# Fitting a minibinder to a periplasmic heavy metal sensor

A surface that mixes charges, exposed backbone and nonpolar patches poses a chemical problem: a binder must replace the water around polar groups with suitable partners while also burying hydrocarbon. The target here, a periplasmic heavy metal sensor from Pseudomonadota, offered such a surface across its helices and loops.

Target sequence: MVNALVLALTTALPAFAQATESPYTSIQGREIKALSQERVDSYVEGHGMGLALAAELNGYPGPKHVLELQQDLDLSGDQKTATKAIFTEMNMAAKALGAEIVALELELDRLFSSRAMDDETLRVKTGRIAQLEGKLRAAHLLAHLKMMNVLRTEQVERYSQLRGYGSGEHHGNHHSMKHHQKN

Starting 63-residue binder: MIDELSPEELAELVEEMWDAGVDFRDPEEMRAWLEWRYGLPGAFTDEDLEIVRRGKKMYFDDF

Folding the sequences together gives this model.
């Protein structure tokens, strides 16, 4: 009965409990309040941040995972070299764009925190950030496009198997993750 | 409860947390968001958080 009361408390209370403390309380101390330190670091280091999901989940392998699976994919020396070049080119572009985005996000945060923001500055900065985000996403997606000129069809299919994705031709929905709209 | 998510559900959860600005390296931020999102104070173990982090690494960070 004591254990049942504890279980009932954990299972019954979630729907009826008072609201928990806002998650925003824990992040008010950030230098850039809209960006976790992890997200700042990801921008600066050129990490994927889900930007290439449209390619990855539709049968367009990414260069990083291809390199990690190079033995299982039986990559030739030329394929390894080309894949490393694709990754390096993407990473350099992503780091440059990410640094610019972070700088603008910091400026945005500072203008709000100092109460110095105005309508025109806001539109200009958010417009520029949106433009850079578009370029950043394109840089990641382009790397996946370029990989299709490096890999053979059977290597692409093997990659999908190793990653645990659905085959598409089997049923397209057994193992597959549904495509999800992202902003 | 996190351990029962399908890969698709886990990927969706990761995406939602990322869009909300959660730092996946900060267990307090992860836990606070999950408890708020589901209304389940105290329900998320360190193992639950690690499952979410692995999902992020598998489905979100890398390409």

All structures and effects on binding came from computational prediction, not laboratory measurement. Each variant was compared with the parent, the best design so far, and its mutations were kept only if it replaced that parent. Mutations always refer to the binder.

## 1. p.Arg25Glu and p.Leu40Ile

Loop residue Arg25 lay against target Glu38 and formed a salt bridge with target Asp41; Leu40 had no steady contact. The predicted change in binding was a decrease. No reliable pose emerged, but a carboxylate facing two acids probably caused repulsion.

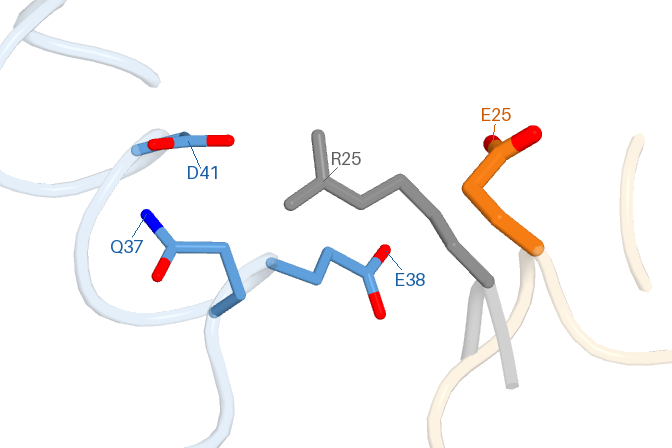
p.Arg25Glu near target Glu38 and Asp41, with the old side chain gray, the new one orange and target residues blue. In every panel, a dashed line is a polar contact in that particular model; only those that persist from model to model count as bonds in the text.

## 2. p.Glu8Tyr, p.Ala32Leu and p.Tyr38His

Glu8, in helix 1, grazed target Ser176 and Met177, while Ala32 and Tyr38, in helix 2, made no lasting contact. Predicted binding was roughly preserved, and the parent stayed. Tyr8 packed and hydrogen-bonded against target Leu57, and Leu32 brushed target Glu21, without evident net benefit.

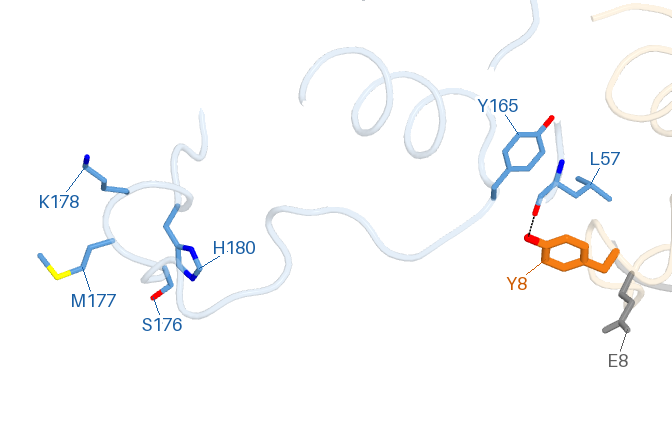
p.Glu8Tyr near target Leu57, Ser176 and Met177.

## 3. p.Glu8Gly, p.Glu15Asp, p.Arg25Gln and p.Glu29Pro

Glu8 and Glu15 scarcely reached the target, whereas Arg25 and Glu29 formed salt bridges with target Asp41 and Arg30, respectively. In the model, these mutations left the binder far worse at binding, with no dependable pose. Both ion pairs were removed, and glycine and proline may have destabilized the helices.

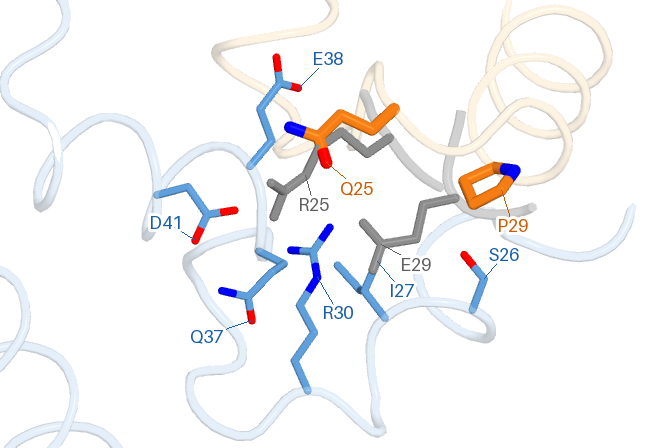
p.Arg25Gln and p.Glu29Pro near target Arg30, Glu38 and Asp41.

## 4. p.Gly21Ser, p.Phe24Arg, p.Gly39Val and p.Phe60Leu

The backbones of Gly21 and Phe24 hydrogen-bonded to target Arg30 and Glu38, respectively. Phe60, in helix 3, rested on target Met49 and Gly50; Gly39 had no regular partner. So edited, the binder was expected to bind far less strongly and could not be placed confidently. Lost aromatic packing or strained loops could have been responsible.

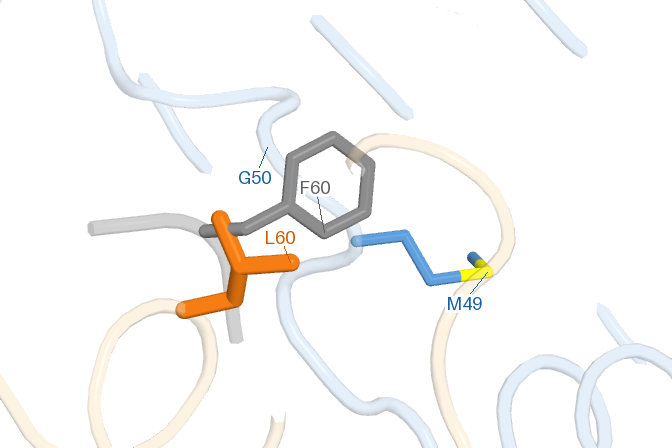
p.Phe60Leu overlaid on the parent's pose, near target Met49 and Gly50.

## 5. p.Trp18Arg, p.Asp19Trp, p.Gly39Val and p.Phe60Leu

Trp18, in helix 1, packed against target Arg39 and Met49, the latter shared with Phe60. Asp19 and Gly39 lacked steady contacts. These mutations greatly weakened predicted binding and left the pose uncertain. Removing both rings from the methionine, while bringing arginine near arginine, was plausibly costly.

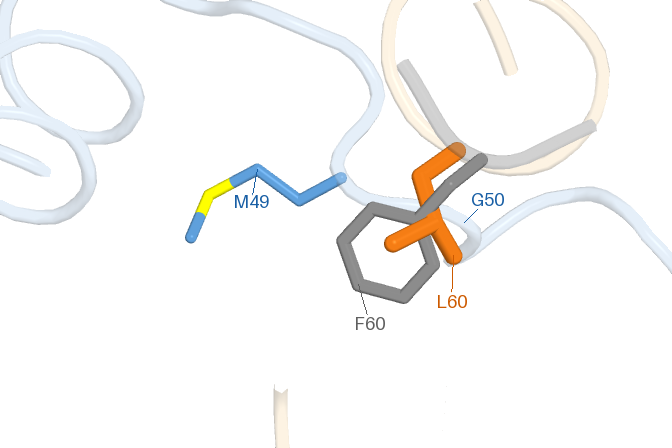
p.Phe60Leu near target Met49 and Gly50.

## 6. p.Glu4Arg, p.Ala11Lys, p.Glu29Tyr and p.Tyr59Phe

Glu4 had no stable contact, Ala11 touched target Met177, Glu29 paired with target Arg30, and Tyr59 grazed target Leu53. The computed change in binding was an increase, making this the new parent.

Tyr29 now packed on target Pro23 and Ile27, while Lys11 and Phe59 made only glancing contacts and Arg4 no steady one. The pose shifted, bringing binder Trp36 onto target Ser22 and Tyr24. Trading an exposed salt bridge for nonpolar packing may have helped, though no mutation was tested alone.

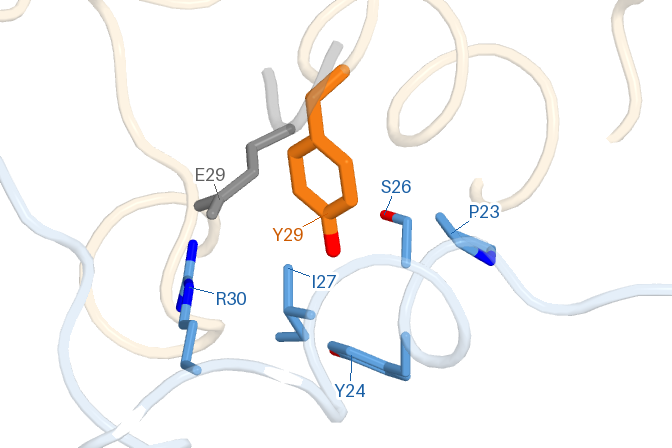
p.Glu29Tyr near target Pro23, Ile27 and Arg30.

## 7. p.Glu16Asp, p.Asp23Glu, p.Phe24Pro and p.Phe60Met

Asp23 lay against target Ser36 and Glu38, hydrogen-bonding to the latter's backbone. Phe24 also held Glu38, Phe60 touched target Met49, and Glu16 had no steady partner. Predicted binding was severely impaired, with no trustworthy pose. Lengthening residue 23 and introducing proline, which lacks a backbone NH, may have disrupted the loop's hydrogen bonds.

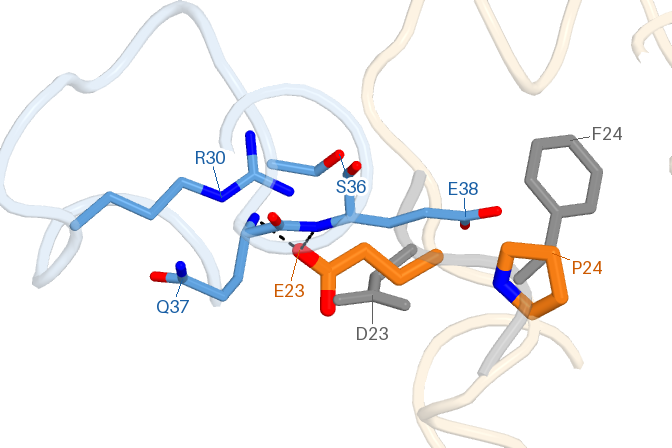
p.Asp23Glu and p.Phe24Pro near target Ser36 and Glu38.

## 8. p.Ala32Val and p.Gly55Arg

Ala32 just reached target Pro23; Gly55, in helix 3, made no consistent contact. In the model, the pair left the binder better at binding, and this variant became the parent.

Val32 packed on Pro23. As the pose shifted, binder Trp33 joined it and Tyr29 hydrogen-bonded to the proline's backbone. Fuller burial of the proline was a likely benefit, although Arg55, still without a steady contact, may have stabilized its helix better than glycine.

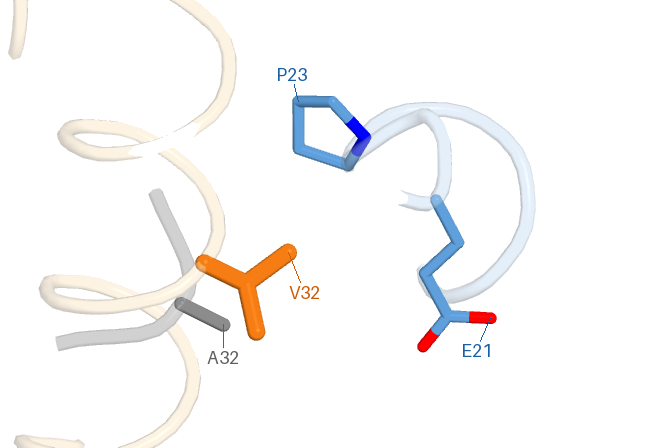
p.Ala32Val near target Glu21 and Pro23.

## 9. p.Arg54Gln and p.Asp61Phe

Arg54 had no regular partner, while Asp61, in the C-terminal tail, hydrogen-bonded to target His65 and formed a salt bridge with target Arg163. So edited, the binder was expected to bind much less strongly. Phe61 merely packed on His65, and binder Phe63 lost its backbone hydrogen bond to target Lys64. The ring apparently could not replace the carboxylate's polar interactions.

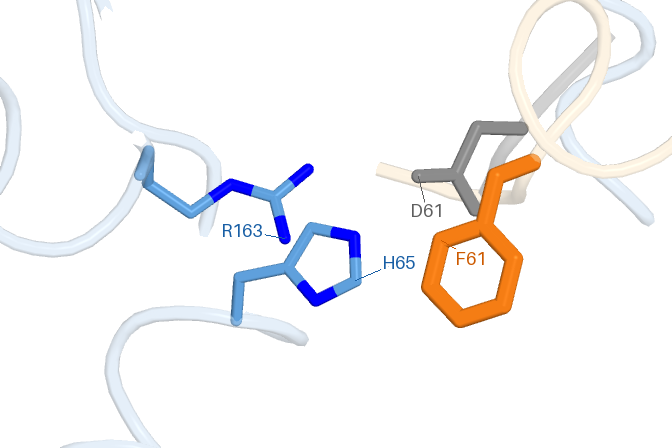
p.Asp61Phe near target His65 and Arg163.

## 10. p.Arg25Tyr and p.Trp36Val

Arg25 engaged target Glu38 and Asp41, and Trp36, in helix 2, covered target Pro23 and Tyr24. The mutations sharply weakened predicted binding, yielding no convincing pose. Tyrosine lacked the positive charge and valine the broad face, so two separate patches probably suffered.

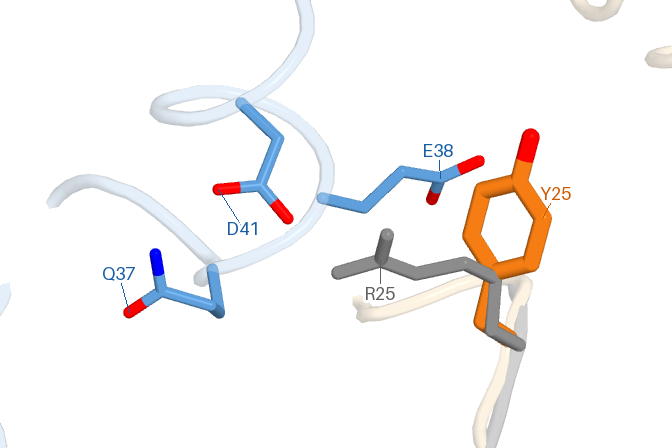
p.Arg25Tyr overlaid on the parent's pose, near target Glu38 and Asp41.

## 11. p.Arg54Phe, p.Lys56Glu and p.Phe63Met

Lys56 formed a salt bridge with target Glu38, and Phe63 nestled among target Ala52, Leu53, Glu56, His65 and His144. Arg54 lacked a lasting contact. The predicted change in binding was a large decrease, and the pose was unresolved. Charge reversal beside Glu38 and loss of the terminal ring were both plausible causes.

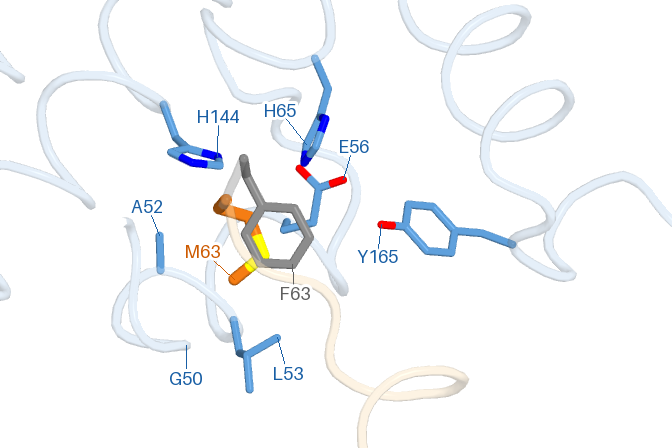
p.Phe63Met near target Leu53, Glu56, His65 and His144.

## 12. p.Trp18Tyr, p.Trp36Phe, p.Arg54Ala and p.Phe60Leu

Trp18 touched target Arg39 and Met49, Trp36 target Pro23 and Tyr24, and Phe60 target Met49; Arg54 had no steady contact. Modelled binding was greatly impaired, without a reliable pose. Each aromatic substitution was conservative, but together they may have removed too much packing surface.

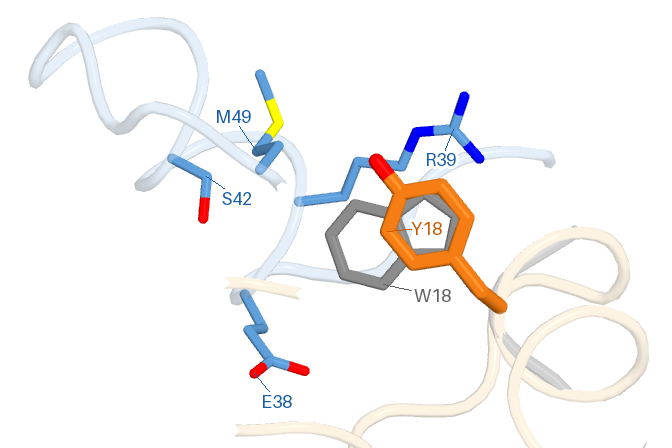
p.Trp18Tyr overlaid on the parent's pose, near target Arg39 and Met49.

## 13. p.Asp23Asn, p.Arg54Ser, p.Arg55Asp and p.Phe60Lys

Asp23 hydrogen-bonded to the backbone of target Glu38 despite their like charges, and Phe60 leaned on target Met49. Neither arginine held the target steadily. In the model, the binder became far worse at binding and had no credible pose. Any relief of repulsion by Asn23 was perhaps outweighed by lysine beside methionine or by a less stable helix 3.

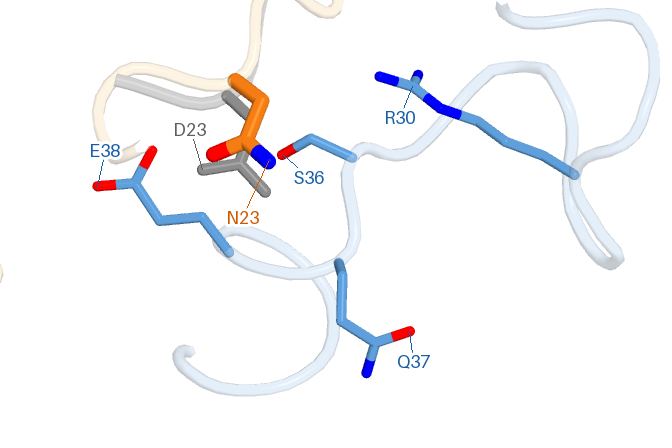
p.Asp23Asn overlaid on the parent's pose, near target Ser36 and Glu38.

## 14. p.Val14Ile, p.Glu15Gln and p.Phe59Tyr

Val14 and Glu15, in helix 1, had no persistent contacts, and Phe59 skimmed target Gly50 and Leu53. So edited, the binder was expected to bind more strongly, and it became the parent. The contacts were essentially unchanged and did not explain the gain. The return to Tyr59 suggested that phenylalanine there had not been essential in variant 6.

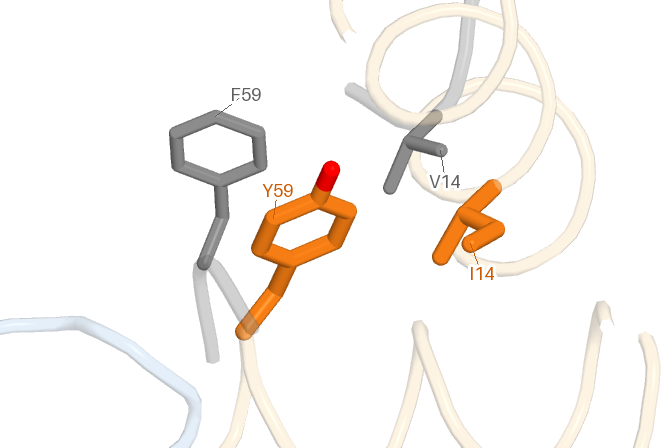
p.Phe59Tyr and p.Val14Ile, with no target residue close enough to be drawn.

## 15. p.Asp19Glu, p.Tyr29Trp, p.Trp36Leu and p.Phe60Met

Asp19 brushed target Arg39. Tyr29 and Trp36 flanked target Pro23, with Trp36 also reaching target Phe16 and Tyr24, while Phe60 touched target Met49. These mutations markedly weakened predicted binding and left no dependable pose. Losing the tyrosine hydroxyl and reshaping both side chains may have spoiled the fit around the proline.

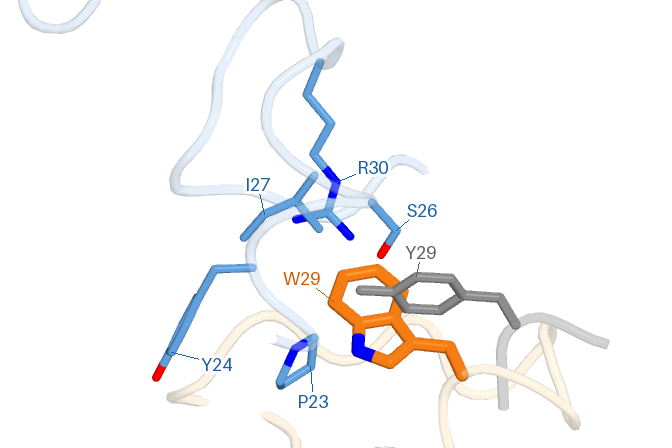
p.Tyr29Trp near target Pro23 and Ile27.

## 16. p.Asp19Trp, p.Gly21Gln, p.Trp36Asp and p.Phe63Ser

Asp19 grazed target Arg39, and Gly21 hydrogen-bonded to target Arg30. Trp36 covered target Phe16, Pro23 and Tyr24, and Phe63 packed on target Leu53, Glu56, His65 and His144. The computed change in binding was a large decrease.

In a shifted pose, Gln21 added contacts around target Ser36, but Asp36 kept only Pro23, and Ser63 exchanged the ring's packing partners for target Gly48 and Lys64. The new contacts apparently could not compensate for two lost aromatics.

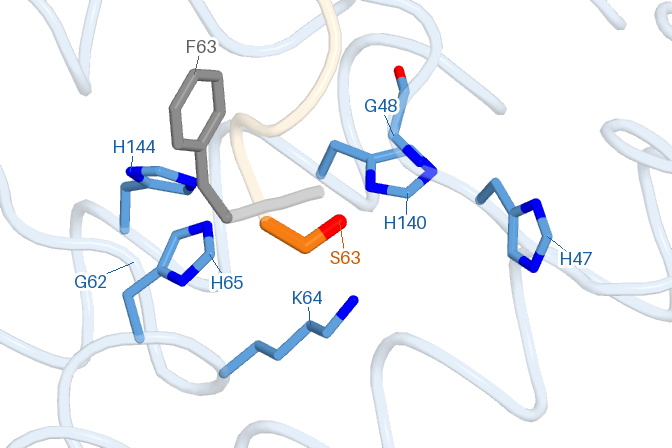
p.Phe63Ser near target Gly48, Lys64, His65 and His144.

## What the predictions favor

Variant 14 was the overall best, with a confidently modelled interface and far better predicted binding than the start. It carried p.Glu4Arg, p.Ala11Lys, p.Val14Ile, p.Glu15Gln, p.Glu29Tyr, p.Ala32Val and p.Gly55Arg.

Final binder: MIDRLSPEELKELIQEMWDAGVDFRDPEYMRVWLEWRYGLPGAFTDEDLEIVRRRKKMYFDDF

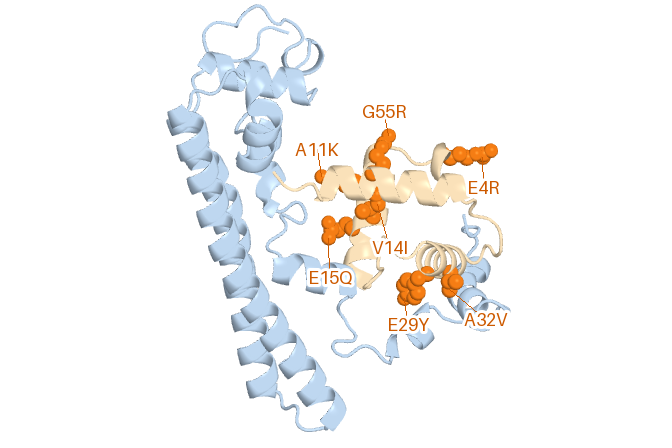
The final complex, with the target pale blue, the binder pale orange and side chains differing from the start as orange spheres.

The predictions favored enclosing target Pro23 with binder Tyr29, Val32, Trp33 and Trp36. They also favored large aromatics elsewhere: Trp18 and Phe60 on target Met49, and Phe63 beside target His65 and His144.

Charged patches suited complementary partners: binder Arg25 and Lys56 for target Asp41 and Glu38, and binder Asp61 and Asp62 for target Arg163 and Lys64. The loop containing Gly21, Asp23 and Phe24 supplied hydrogen bonds to target Arg30 and Glu38.

Because mutations came in groups, these individual preferences remained inferences. On that evidence, the changes to avoid were shrinking the interface aromatics, neutralizing or reversing the retained salt bridges, and putting proline into the contact loop or helix 2.